# Minibinder variants against glycine cleavage system H protein

The target is the glycine cleavage system H protein from Cellvibrionales.

Target sequence: MSNVKYTESHEWFSVDGDEVTVGITDFAQSQLGDVVFVELPEEGAELAAGDEVAVIESVKAAGDISLPFAATVVAINGALPDDPELVNSDPMGEGWFMRVRPQNPADLDQLLSADAYTALIDGE

Starting binder sequence: SEREIRRLRRRIAKLERTLQKNIDSRAAAAEGARESGGADRREFERRHATFTRSIELTKIAIGNLEEQLAEALQ

Here is the predicted structure of the unmutated complex.
């Protein structure tokens, strides 16, 4: 079931039951350029809303991922440390960063729909 | 500022460790390829190519940060 939500900070969230897969959008990776390093949280970590939960370094810039809701990390993408260019080549697929379980599922209601996100980046 | 200099130095240090890790991983992939045939060898060769490109890009990223650090120290 396609249930992808977004933030104004260019994160995507794919909801599947009580778990959410997180990454950065194609727009975000194009702005960052070639990614050389990704720092991921520990599995089992408890994340607070607004925490910087991942760090991204590219040839020309730094970026991060912040969640607008509290969650527990249930998985990380173990391929990213050895192949960070997956973020560039397949940002919405193999370039995923982490899978989390939101502490309060209702917090997902604040996220942008695909249409709202498209309107946001078109205005950029 | 001192905060900017500290941030740049931390980023460079992290990338230097990443660079060394990638160099080591590339050497391991090359050894794996020499010890393998068929599909296993091809997989090690693909990993070797991936690490080679990562090494090249990481060196560029470090160079760019070192230029920024030099500017901040003036």
């Amino acid at each position: 079931m396609s249930n992808v939500k977004y933030t104004e900070s260019h994160e995507w969230f794919s909801v599947d039951g009580d778990e959410v897969t997180v990454g950065i959008t194609d727009f975000a990776q194009s702005q960052l350029g070639d990614v050389v390093f990704v720092e991921l949280p520990e599995e089992g970590a408890e994340l607070a809303a607004g925490d910087e939960v991942a760090v991204i370094e590219s040839v020309k810039a730094a970026g991060d991922i912040s969640l607008p809701f509290a969650a527990t990390v249930v998985a990380i993408n173990g391929a990213l440390p050895d192949d960070p260019e997956l973020v560039n080549s397949d940002p919405m697929g193999e370039g995923w960063f982490m899978r989390v379980r939101p502490q309060n599922p209702a917090d997902l209601d604040q996220l942008l729909s695909a249409d709202a996100y498209t309107a946001l980046i078109d205005g950029e | 500022s001192e905060r900017e200099i500290r941030r740049l130095r931390r980023r460079i240090a992290k990338l230097e460790r990443t660079l060394q890790k990638n160099i080591d991983s590339r050497a391991a992939a090359a050894e794996g390829a020499r010890e393998s045939g068929g599909a296993d060898r091809r997989e090690f060769e693909r990993r070797h190519a991936t690490f080679t490109r990562s090494i090249e890009l990481t060196k560029i990223a470090i160079g760019n940060l070192e230029e920024q650090l030099a500017e901040a120290l003036q």

All structures and outcomes here are computed predictions of the binding interface, not measurements.

## K14H + S54Y

K14H + S54Y is flagged as probably far looser in predicted binding than the incumbent, here the starting design. Binder K14, on helix 1, lies against target F37 and forms a salt bridge with target E39, while S54, on helix 2, has no stable contact. The candidate cannot be placed reliably on the target. A shorter, mostly neutral histidine may forfeit the bridge, or tyrosine may crowd the interface.

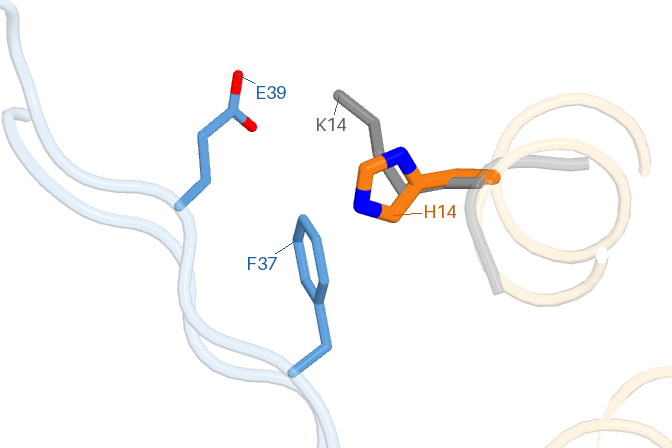
K14H overlaid on the incumbent's pose, with the old side chain in gray, the new one in orange and target F37 and E39 in blue. Only one of the repeated predictions is pictured each time, with dashes for its possible hydrogen bonds; some don't hold up in repeat predictions, and the text doesn't count them.

## T18V + N64Q

Much weaker binding is computed for T18V + N64Q. In the incumbent, T18 on helix 1 rests on target F37, and N64 on helix 2 hydrogen-bonds to the backbone of target V59. No dependable bound arrangement emerges for the candidate. Valine removes a hydroxyl and glutamine extends the amide by one carbon, which could spoil the hydrogen bond, but neither effect is isolated.

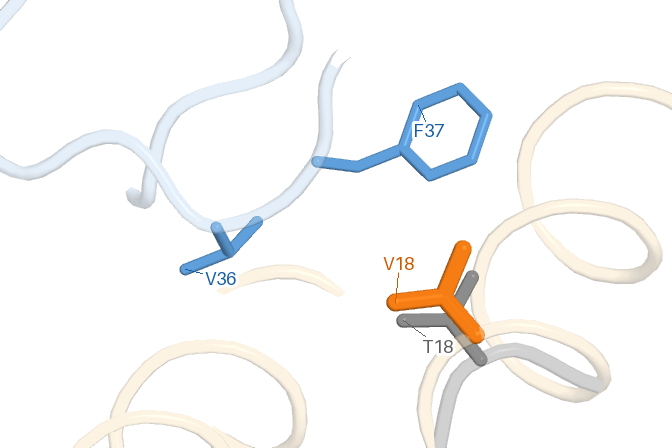
T18V overlaid on the incumbent's pose, beside target V36 and F37.

## R53Q

The R53Q variant appears, in the prediction, to bind far less strongly than the incumbent. Binder R53, on helix 2, lies along target E85 and forms a salt bridge with it. With the shorter, neutral glutamine, the binder's placement becomes uncertain, suggesting that this acidic patch needs a long, positive side chain.

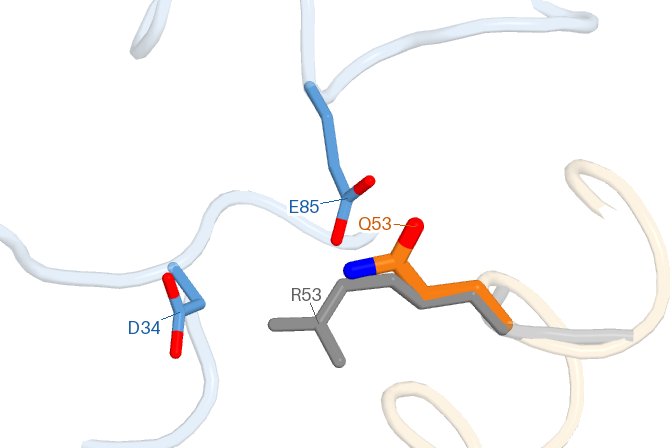
R53Q overlaid on the incumbent's pose, beside target D34 and E85.

## S54N

With S54N, predicted binding improves greatly over the incumbent. Where serine has no lasting partner, asparagine hydrogen-bonds to the backbone of target D82 and sits against target P84. Binder R53 also gains a salt bridge with target D34. The amide probably spans a gap that serine's hydroxyl cannot. S54N is carried forward.

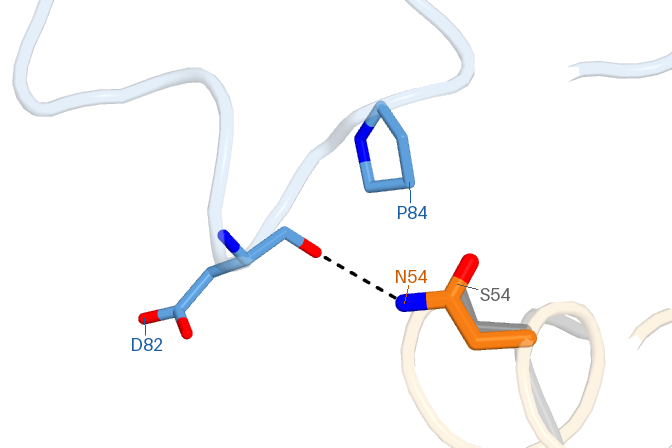
S54N with target D82 and P84.

## K21Y

K21Y registers as probably tighter than the incumbent in modelled binding. The lysine, on helix 1, makes no consistent contact, whereas tyrosine leans on target P81 and hydrogen-bonds to target D82. Aromatic rings pair well with proline, which may outweigh the loss of contact between binder K14 and target F37. K21Y joins S54N in the incumbent.

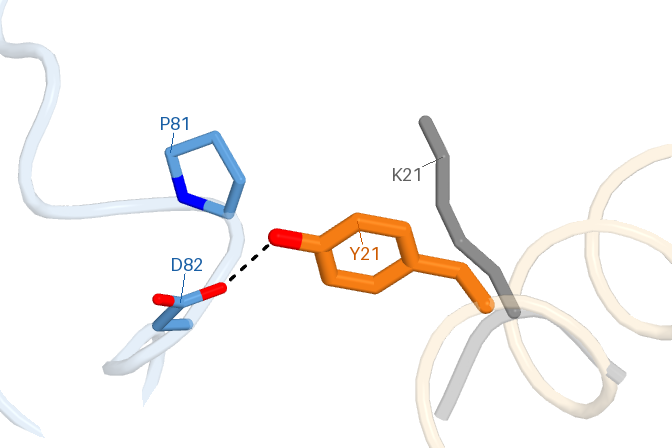
K21Y with target P81 and D82.

## R47E + F51Y

The computation gives much weaker binding for R47E + F51Y. Both helix 2 residues meet target D82 in the incumbent, R47 through a salt bridge and F51 through packing. The candidate has no well-defined position on the target. Repulsion between the new glutamate and target D82 is plausible, although the added tyrosine hydroxyl may also contribute.

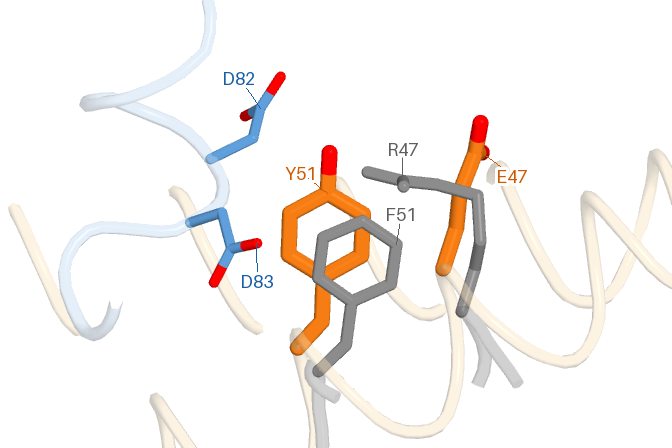
R47E + F51Y with target D82 and D83.

## T18E

The modelled T18E variant seems to bind less strongly than the incumbent. Glutamate still rests on target F37, but binder Y21 loses its packing against target P81, while binder R46 gains a salt bridge with target D83. A carboxylate is costly to strip of water and probably suits this hydrophobic spot less well than compact threonine.

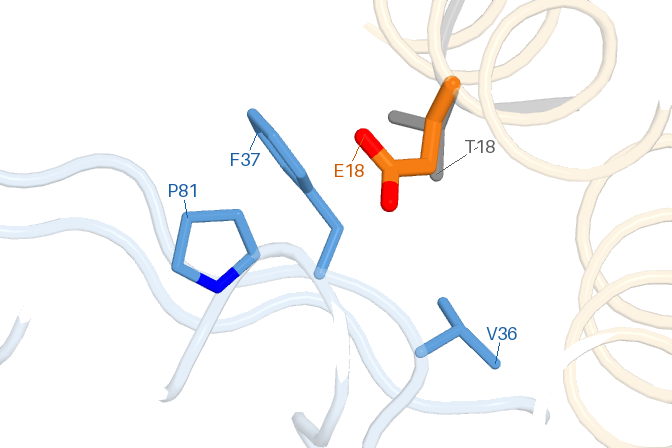
T18E with target V36, F37 and P81.

## R7Y + F51H

With R7Y + F51H, binding is predicted to improve over the incumbent. Binder position 7, on helix 1, only grazes target A62 before and after, and H51 lies against target D82 as phenylalanine does. Binder R46 gains a salt bridge with target D83. Histidine may be a better polar neighbor for aspartate, but the contacts do not clearly explain the gain, and neither mutation can be credited alone. Both are carried forward.

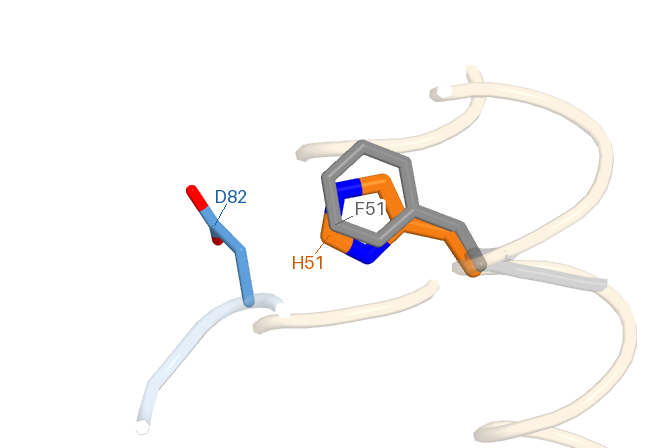
F51H with target D82.

## K14N + I60G

The prediction flags K14N + I60G as probably far looser than the incumbent. The mutations remove the charge that pairs binder K14 with target E39 and the helix 2 side chain that covers target V59, and no reliable complex results. Either loss could matter, as could glycine's tendency to destabilize helices.

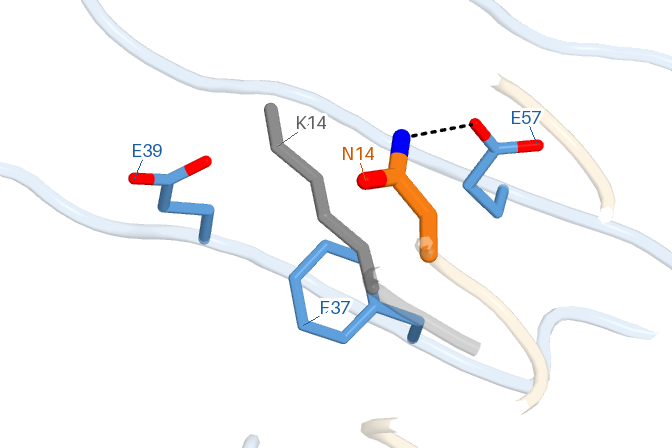
K14N with target F37, E39 and E57.

## K14R + A61Y

Computed binding for K14R + A61Y is much weaker than for the incumbent. The candidate's placement is unresolved, so any explanation is tentative. Arginine could in principle preserve the salt bridge to target E39, whereas binder A61, on helix 2, fits against target V59 and may leave no room for tyrosine. The pairing does not establish that K14R is harmless.

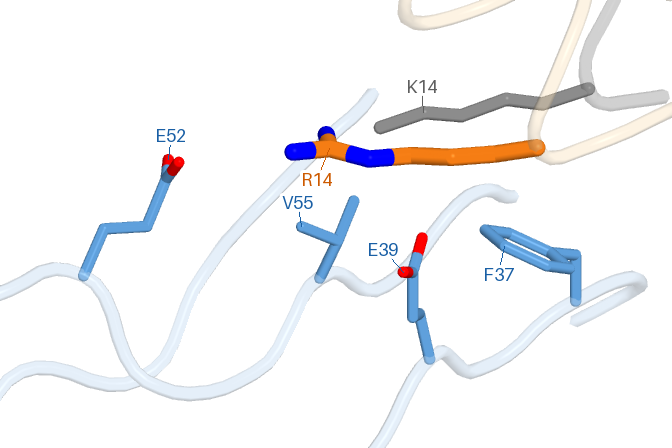
K14R with target F37, E39, E52 and V55.

## T58M + N64F

It seems from the prediction that T58M + N64F binds far less strongly than the incumbent. On helix 2, methionine turns a glancing contact with target V36 into fuller packing. Phenylalanine, however, loses asparagine's hydrogen bond to the backbone of target V59 and only brushes that residue, and binder I60 no longer rests on it. The losses around target V59 probably outweigh the added packing.

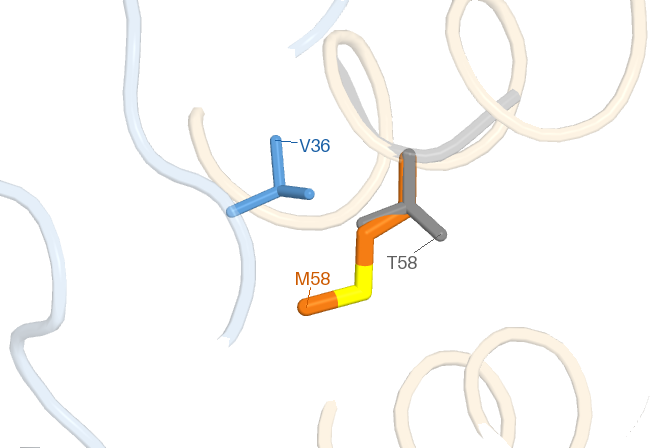
T58M with target V36.

## Y21R

With Y21R, predicted binding deteriorates sharply relative to the incumbent. Tyrosine lies across target P81 and D82 and hydrogen-bonds to the latter. Arginine instead hydrogen-bonds to the backbone of target P81 and forms a salt bridge with target D82, while binder R46 loses its bridge to target D83. Ring packing appears to be worth more here than polar contacts from a flexible cation, consistent with tyrosine also outperforming lysine.

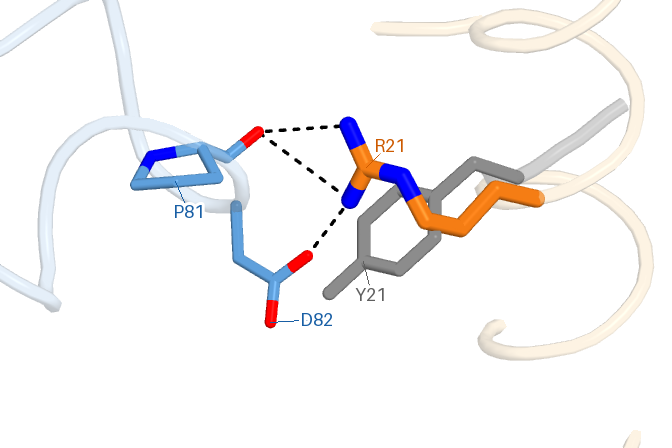
Y21R with target P81 and D82.

## R46A

R46A is probably indistinguishable from the incumbent in predicted binding. Alanine removes the salt bridge between this helix 2 position and target D83 and supplies no steady contact in its place. The bridge apparently contributes little, as is common for ion pairs exposed to water. The incumbent keeps R46.

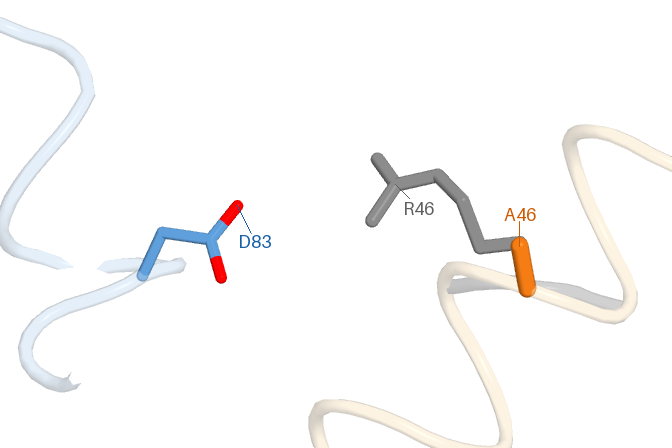
R46A with target D83.

## L57V

Essentially unaltered binding is computed for L57V. Leucine, on helix 2, contacts target D34 and V59, and valine keeps both while adding target V36. Binder L15 and T50 gain packing against target V36 and D83, respectively. Binder R53 trades its bridge with target D34 for a hydrogen bond to the backbone of target V35, and binder Y21 loses contact with target P81. These shifts plausibly cancel, and L57 is retained.

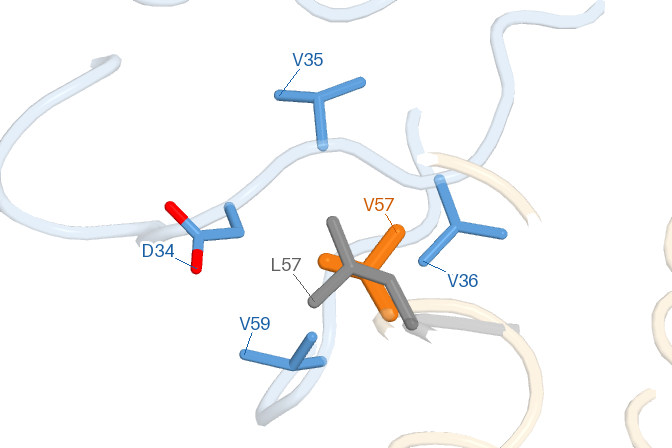
L57V with target D34, V35, V36 and V59.

## Q20E

The Q20E variant is expected to bind about as strongly as the incumbent. Neither side chain at this helix 1 position engages the target consistently. The salt bridge from binder R46 to target D83 disappears, again with no evident cost. The mutation is not adopted.

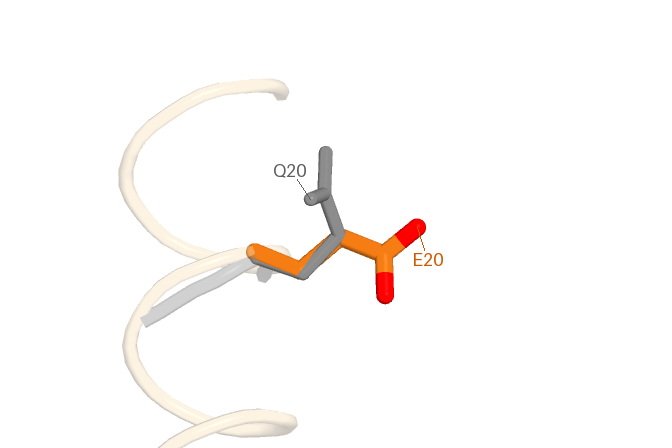
Q20E, with no target residue close enough to be drawn.

## R46E

With R46E, predicted binding holds steady against the incumbent. Glutamate gives up the salt bridge to target D83 and finds no regular partner. Tolerance of both alanine and a reversed charge suggests that this position is peripheral and can point away from the target. The incumbent is unchanged.

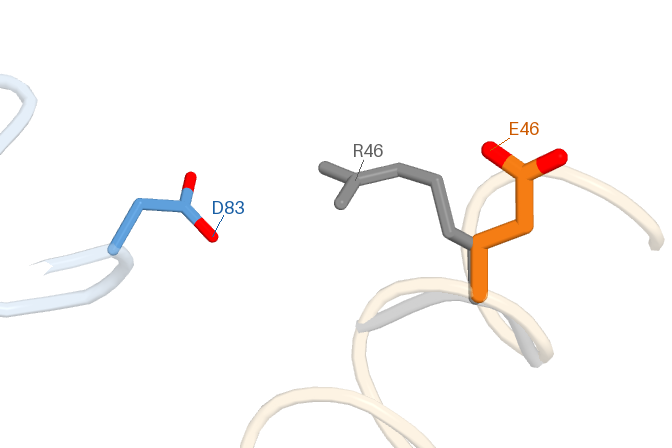
R46E with target D83.

## R7Y + K21Y + F51H + S54N

The best design overall carries these four mutations. Its interface is modelled with confidence, and its predicted binding is far better than that of the starting design.

Final binder sequence: SEREIRYLRRRIAKLERTLQYNIDSRAAAAEGARESGGADRREFERRHATHTRNIELTKIAIGNLEEQLAEALQ

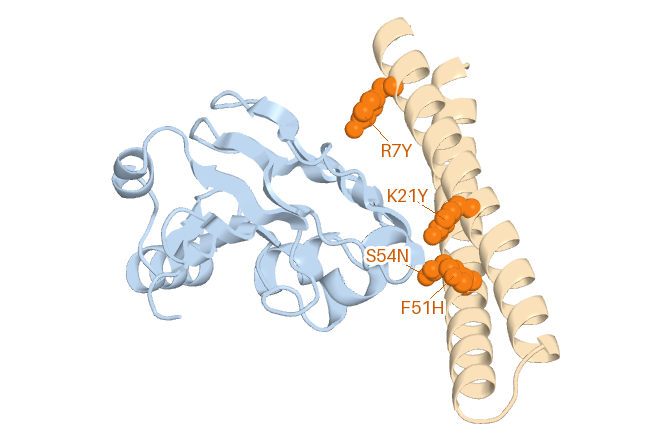
The whole final complex, with the target in pale blue, the binder in pale orange and side chains that differ from the start as orange spheres.

The predictions favor a binder that meets target P81 to P84 with ring packing and neutral hydrogen-bonding groups, most clearly asparagine at binder position 54 and tyrosine at 21. Binder Y7 and H51 are supported only as a pair. Positive charge is favored selectively: binder R53, between target D34 and E85, appears important, whereas R46 is dispensable. Binder R11 and K14 pair with target E57 and E39, respectively, although neither is tested alone.

Around target V59, the favored arrangement is leucine or valine at binder position 57, isoleucine at 60, a small alanine at 61 and a backbone-bonding asparagine at 64, with the last three inferred from paired mutations. Threonine at binder position 18 suits target F37.

The predictions argue against glutamate at binder position 18, a flexible cation at 21 and loss of the charge at 53. More tentatively, they also disfavor an acid at 47, glycine at 60 and bulky rings at 61 or 64.